The target is the outer membrane protein assembly factor BamE domain-containing protein from Gammaproteobacteria.

Target sequence: MKTKLAIIALSALALTACSKLTKENYDKLEMGMTQDEVEAILGSADNCGKTMGTMACTWGNEDSKHVKIVFMGDKAVTFTYDGLK

Starting nanobody sequence: EVQLLESGGGEVQPGGSLRLSCAASGFISSIALMSWYRQAPGKQREWVSTILSGDFTVYAESVKGRFTISRDNAKNTLYLQMSSLRAEDTAVYYCAKYKSDNPFPPGGDGLDLYWGQGTLVTVKP

Modelled complex:
């Protein structure tokens, strides 16, 4: 009884703490945000690549839920997502 | 397929101005997300400015306050008005358009661009 309740509570907290990648959080994003501002909302990017002064970052993975953002001049310029709840 | 043709480059004195144009043609759904890049002799190509839907514009720090990006959607033409030109602005200027209309990259550096052939800007005393 007690261990089952603790496991459920830890699982709920873990899901909440790890699951910043939500439609609600995506909807808080605005064009012109810095990477730091985006990461305050979505958590750290899982993959970023730079070329010629621009940077593209991905949260999540392409096979499931994800967000992709392109930064130009350290400002978020383009946004796309799939699979957010 | 998209074709991009830059024009308007030339020689100018320091402090001078030039207006670059980029005519876009071919299979185009919009010119809403287009950019200027430049490449100085012996250096890597670098981003200069981008324009998005709704006239949202962003600039590299080195050109802020001196360059203005704009577009004419009816003519499928992108512009770069350059003012207060400096020697370090000497470069071949390239117009670029993302191949996708949705601004999503493949992972890493996978952003695919159509490129123009470039127009040379030379700032000399």

The structures and binding outcomes described here are all computed predictions, with no experimental measurements behind them.

## Trial 1: Phe104 to Ile

Mutating Phe104 to Ile in the binder's CDR3 leaves predicted binding about the same. The phenyl ring only grazes target Lys68, and isoleucine finds no lasting partner, so there seems little to lose in this pose. Phe104 stays.

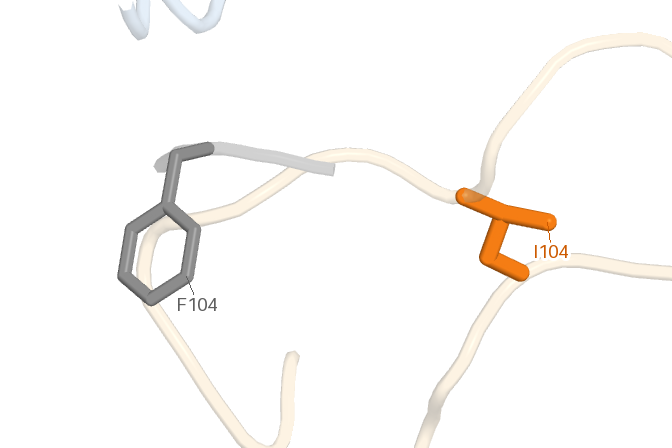
Phe104 to Ile, with the old binder laid onto the new pose, the old side chain gray and the new one orange; target residues, otherwise blue, are too distant to be drawn. Here and below, any dashes link polar atoms that lie close in one sampled model; the text goes by what most predictions agree on, which may be fewer bonds.

## Trial 2: Pro103 to Asp

Next door, Pro103 to Asp is predicted to be harmless, though no help. Proline rests against target Thr78, whereas aspartate makes no consistent contact, which suggests that the proline contributes little. The mutation is not kept.

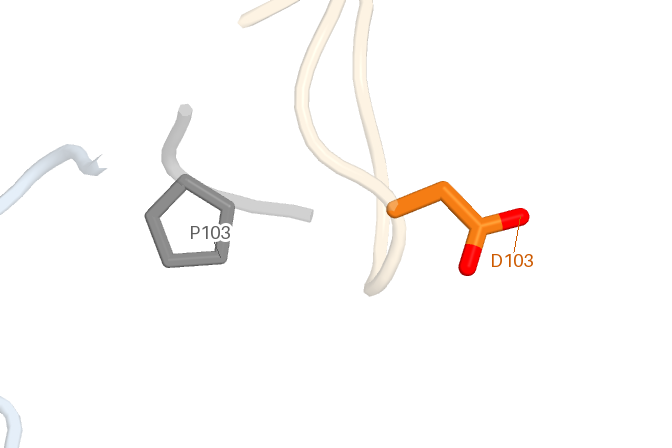
Pro103 to Asp, with the old binder laid onto the new pose and no target residue near enough to draw.

## Trial 3: Asp109 to Gln

Changing CDR3 Asp109 to Gln makes no real difference to predicted binding. Aspartate has no stable contact, while the longer glutamine hydrogen-bonds to target Thr58. Such a bond may do little more than replace one with water. The starting sequence remains the best design so far.

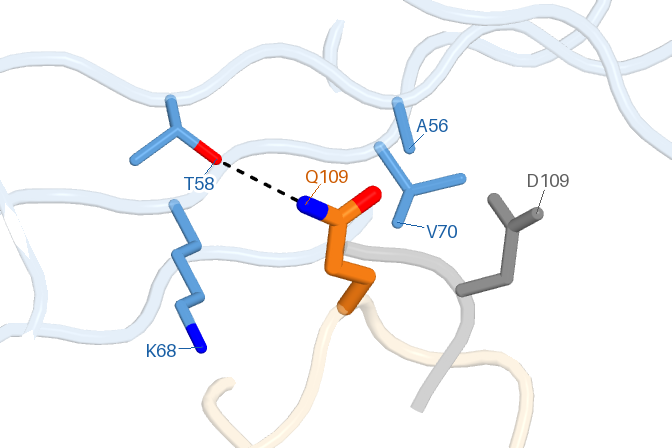
Asp109 to Gln near target Ala56, Thr58, Lys68 and Val70, with the old binder laid onto the new pose.

## Trial 4: Phe56 to Val

In CDR2, Phe56 to Val is predicted to be neutral. The ring lies against target Met31, and the shorter valine gives up that contact, apparently at little cost. Phenylalanine is retained.

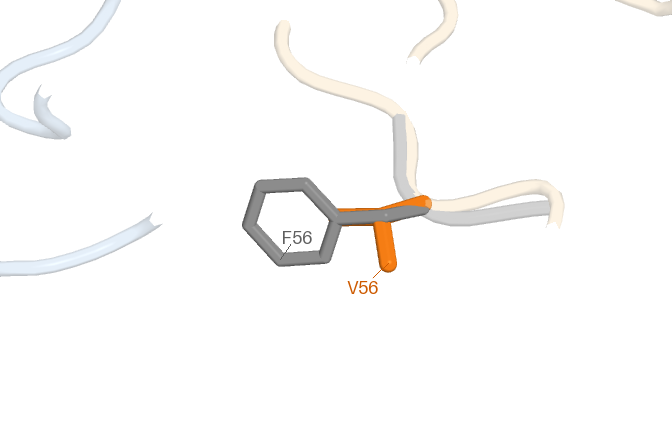
Phe56 to Val, with the old binder laid onto the new pose and no target residue within drawing range.

## Trial 5: Phe56 to Tyr

With Phe56 to Tyr, predicted binding is again essentially unchanged. Tyrosine keeps the contact with target Met31 and extends to Gly32. Neither trimming nor extending this side chain matters much, so the position looks tolerant, and Phe56 stays.

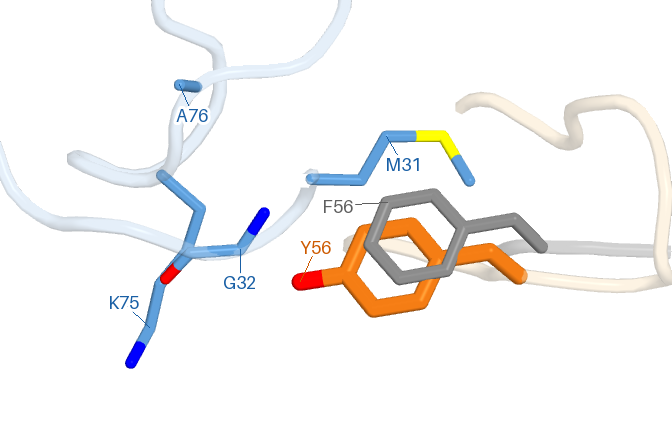
Phe56 to Tyr beside target Met31, Gly32, Lys75 and Ala76.

## Trial 6: Val58 to Asp

The CDR2 mutation Val58 to Asp is predicted to impair binding severely. Valine sits against target Lys75 and Val77; with aspartate, the binder cannot be placed reliably, so its new contacts are unknown.

A nearby lysine might seem to invite an acid, but valine is probably using the hydrocarbon stem of that lysine. Burying a carboxylate there would mean a costly loss of hydration. Val58 is retained.

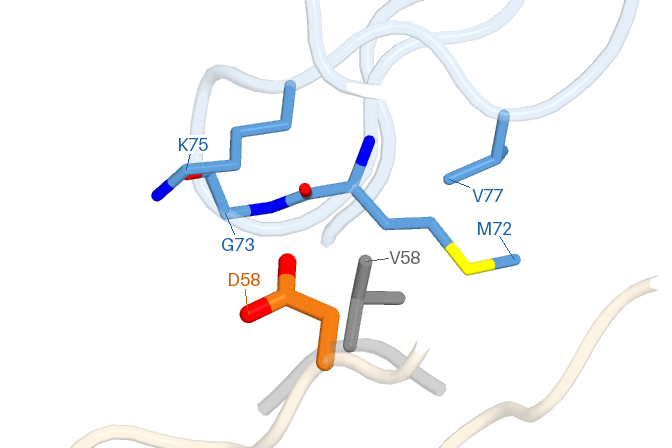
Val58 to Asp with target Met72, Gly73, Lys75 and Val77.

## Trial 7: Pro103 to Tyr

The CDR3 mutation Pro103 to Tyr is predicted to improve binding. Where proline meets only target Thr78, tyrosine spreads across Val70, Thr78 and Phe79. A broad ring plausibly suits this strand surface, covering nonpolar area that neither proline nor aspartate reaches. This becomes the best design so far.

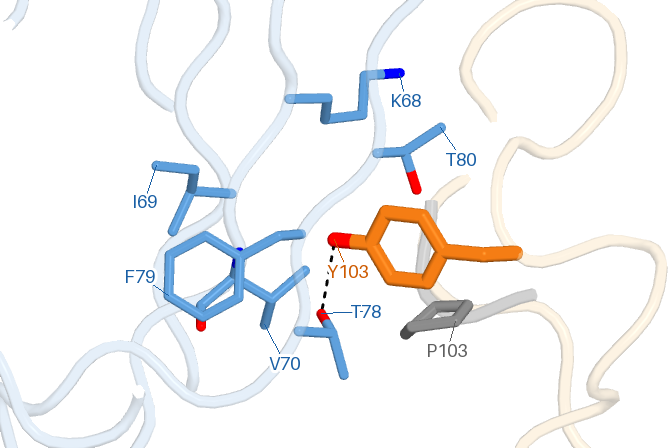
Pro103 to Tyr among target residues including Val70, Thr78 and Phe79.

## Trial 8: Tyr98 to His

On the Tyr103 background, predicted binding holds steady when CDR3 Tyr98 is mutated to His. Tyrosine only brushes target Thr80, and histidine makes similarly faint contact with Met72 and Thr78. One marginal arrangement seems to replace another, and the mutation is set aside.

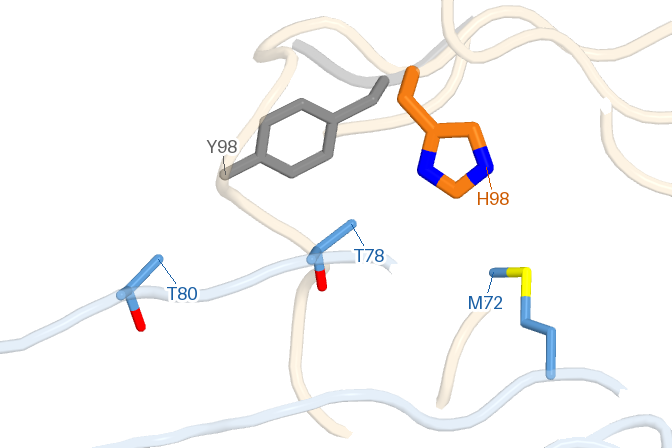
Tyr98 to His near target Met72, Thr78 and Thr80.

## Trial 9: Tyr103 to Trp

Tyr103 to Trp is predicted to be harmless, without any gain. Tryptophan keeps target Thr78 but loses the tyrosine's contacts with Val70 and Phe79. The contacts do not explain why that costs nothing; perhaps an aromatic ring over Thr78 matters more than its exact reach. Tyr103 stays.

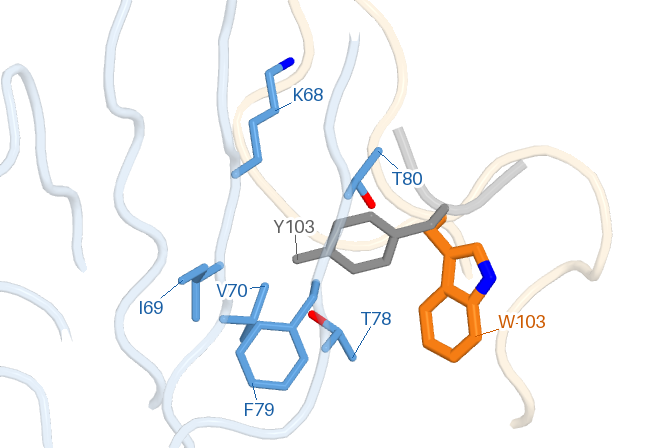
Tyr103 to Trp with target Val70, Thr78, Phe79 and their neighbors.

## Trial 10: Phe104 to Glu

Predicted binding hardly moves with Phe104 to Glu. In the best design so far, the ring leans on target Lys68 and Thr80. Glutamate holds neither and forms no lasting salt bridge with the lysine. The ring's contacts appear dispensable here, but glutamate offers no advantage and is dropped.

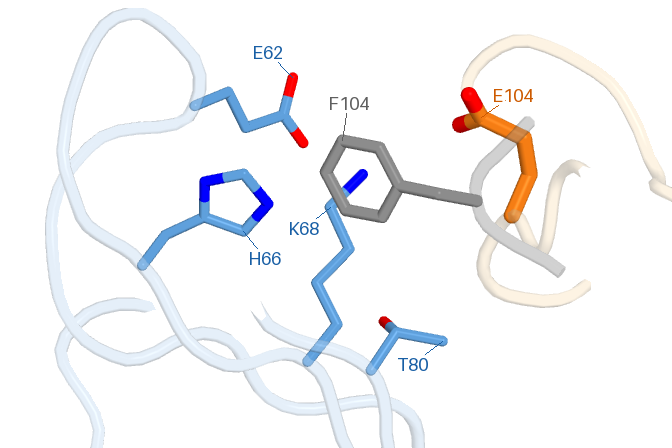
Phe104 to Glu near target Glu62, His66, Lys68 and Thr80.

## Trial 11: Gly110 to Pro

With Gly110 to Pro in CDR3, predicted binding is stronger. Glycine has no persistent contact, whereas proline nestles against target Lys68, Val70, Thr78 and Thr80 and makes a backbone hydrogen bond to Thr78.

The ring supplies nonpolar surface and restricts a flexible backbone, and either effect could contribute. Binder Arg45 loses its contact with target Met52, apparently an affordable loss. Pro110 is carried forward with Tyr103.

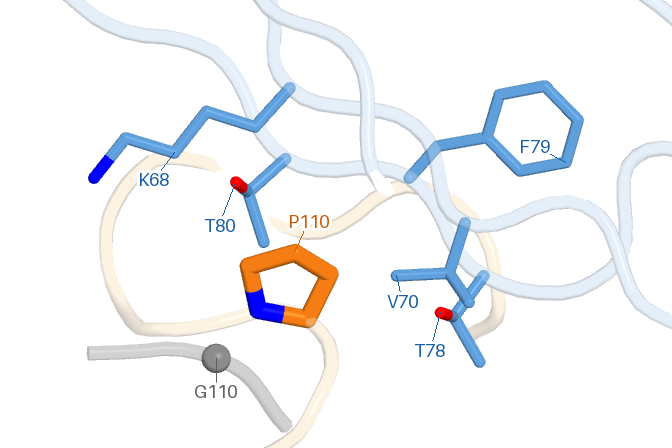
Gly110 to Pro with target Lys68, Val70, Thr78, Phe79 and Thr80, the old binder laid onto the new pose.

## Trial 12: Tyr98 to Leu

Tyr98 to Leu is predicted to be helpful. Both side chains lie against target Thr78, and binder Leu111 loses a contact with target Thr51, so the contacts alone do not account for the gain. A compact aliphatic side chain may simply fit better by the threonine than a flat ring. Leu98 joins the best design so far.

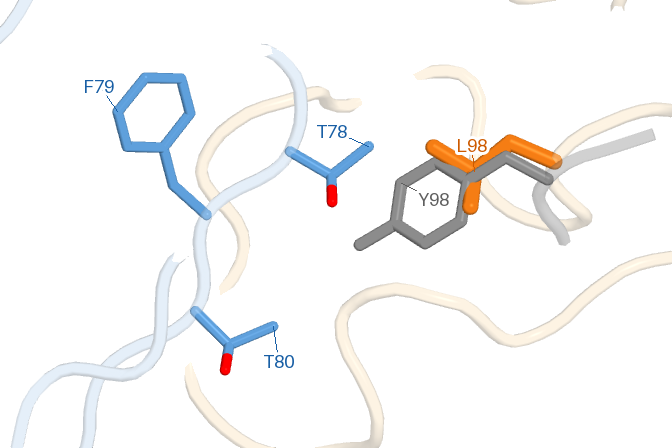
Tyr98 to Leu beside target Thr78, Phe79 and Thr80.

## Trial 13: Leu98 to Phe

Predicted binding is weaker after Leu98 to Phe. Contact with target Thr78 persists, but the backbone of binder Phe104 loses its hydrogen bond to target Tyr26. The ring may nudge CDR3 enough to disturb residues farther along the loop. Leucine is kept.

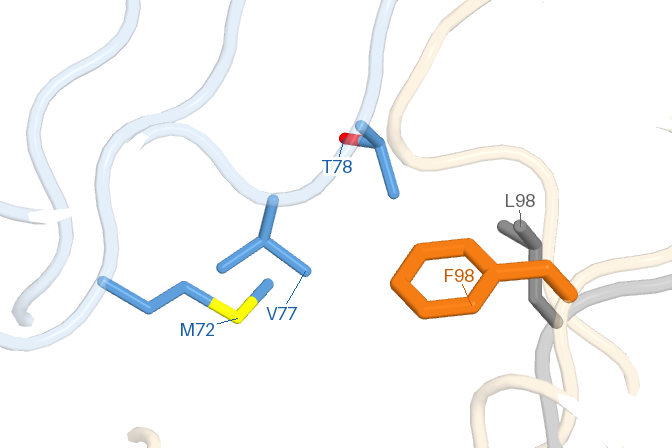
Leu98 to Phe with target Met72, Val77 and Thr78.

## Trial 14: Phe104 to Arg

Phe104 to Arg has no appreciable effect on predicted binding. Phenylalanine now occupies a different site, against target Tyr26, Leu29, Glu30, Met31 and Phe79, with its backbone hydrogen-bonded to Tyr26. Arginine still lies along Tyr26 and Phe79, and hydrogen-bonds to the backbones of Tyr26 and Leu29.

Elsewhere, binder Phe56 gains packing with target Val77, as does binder Tyr103 with target Phe79, while binder Pro105 loses its backbone hydrogen bond to target Tyr81. Gains and losses seem to cancel, and Phe104 stays.

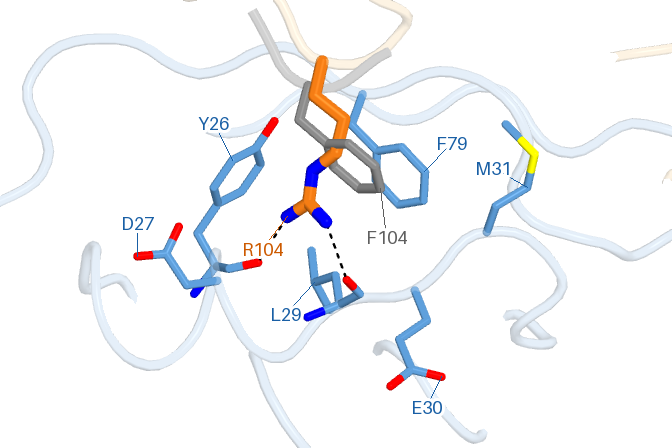
Phe104 to Arg among target Tyr26, Asp27, Leu29, Glu30, Met31 and Phe79.

## Trial 15: Leu111 to Ile

In CDR3, Leu111 to Ile is predicted to be harmful. Isoleucine keeps the leucine's contact with target Val70 and adds Met72, but the backbone hydrogen bond between binder Pro105 and target Tyr81 disappears.

Branching closer to the backbone may shift the loop. The same bond is lost harmlessly with Arg104, so either it is compensated there or it is only part of the explanation. Leu111 is retained.

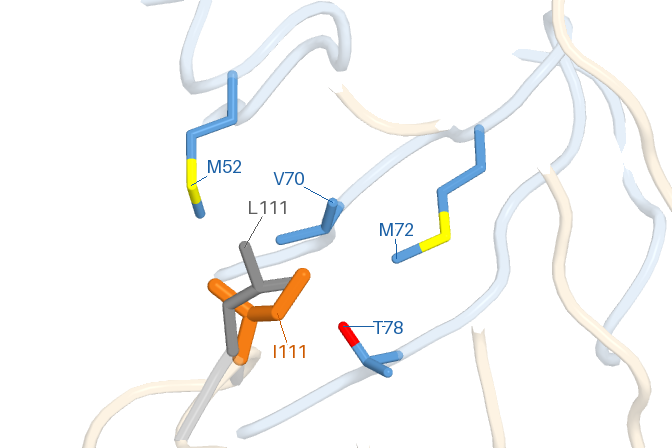
Leu111 to Ile near target Met52, Val70, Met72 and Thr78.

## Trial 16: Leu98 to His

Mutating Leu98 to His is predicted to impair binding. Histidine still meets target Thr78, but binder Phe104 loses its backbone hydrogen bond to target Tyr26 and its contact with Glu30. Binder Pro105 trades packing against target Thr80 for a backbone hydrogen bond to it. As with phenylalanine, a ring at position 98 seems to unsettle the loop, and leucine stays.

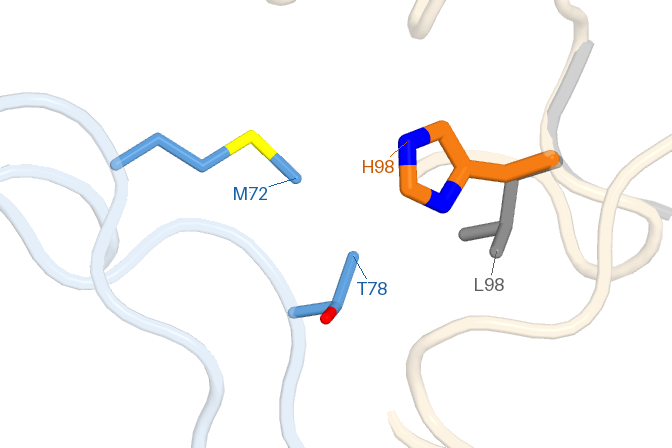
Leu98 to His beside target Met72 and Thr78.

## What this target wants from a binder

The best design overall combines Pro103 to Tyr, Gly110 to Pro and Tyr98 to Leu, and its predicted binding is far stronger than that of the start.

Final sequence: EVQLLESGGGEVQPGGSLRLSCAASGFISSIALMSWYRQAPGKQREWVSTILSGDFTVYAESVKGRFTISRDNAKNTLYLQMSSLRAEDTAVYYCAKLKSDNYFPPGGDPLDLYWGQGTLVTVKP

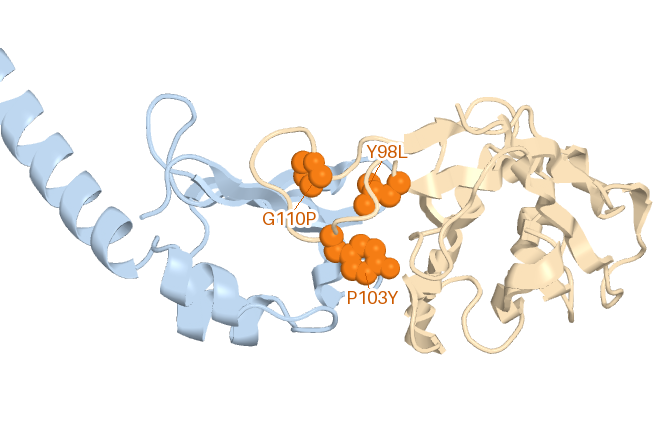
The whole final complex, with the target pale blue, the binder pale orange and the side chains that differ from the start as orange spheres.

The predictions favor a CDR3 that lies closely along the target's strands. Binder Leu98 meets target Thr78, while binder Pro110 and Leu111 cover the surface around target Val70. An aromatic residue suits position 103, where the final tyrosine touches target Met31 and pairs its backbone with Phe79. Binder Pro105 and Gly107 form backbone hydrogen bonds with target Tyr81, as does binder Gly108 with target Thr80.

Beyond that loop, the modelled interface is largely nonpolar. Framework Tyr37, Trp47 and Trp115 gather around target Met52, and binder Thr50 and Leu52 meet target Met72 and Met31 respectively, although no trial tests these positions. Binder positions 56, 104 and 109 tolerate the substitutions tried.

The predictions favor keeping a small hydrophobic residue at binder position 58, proline at 110 and leucine at both 98 and 111. They argue against aspartate at 58, rings at 98 and the beta-branched isoleucine at 111.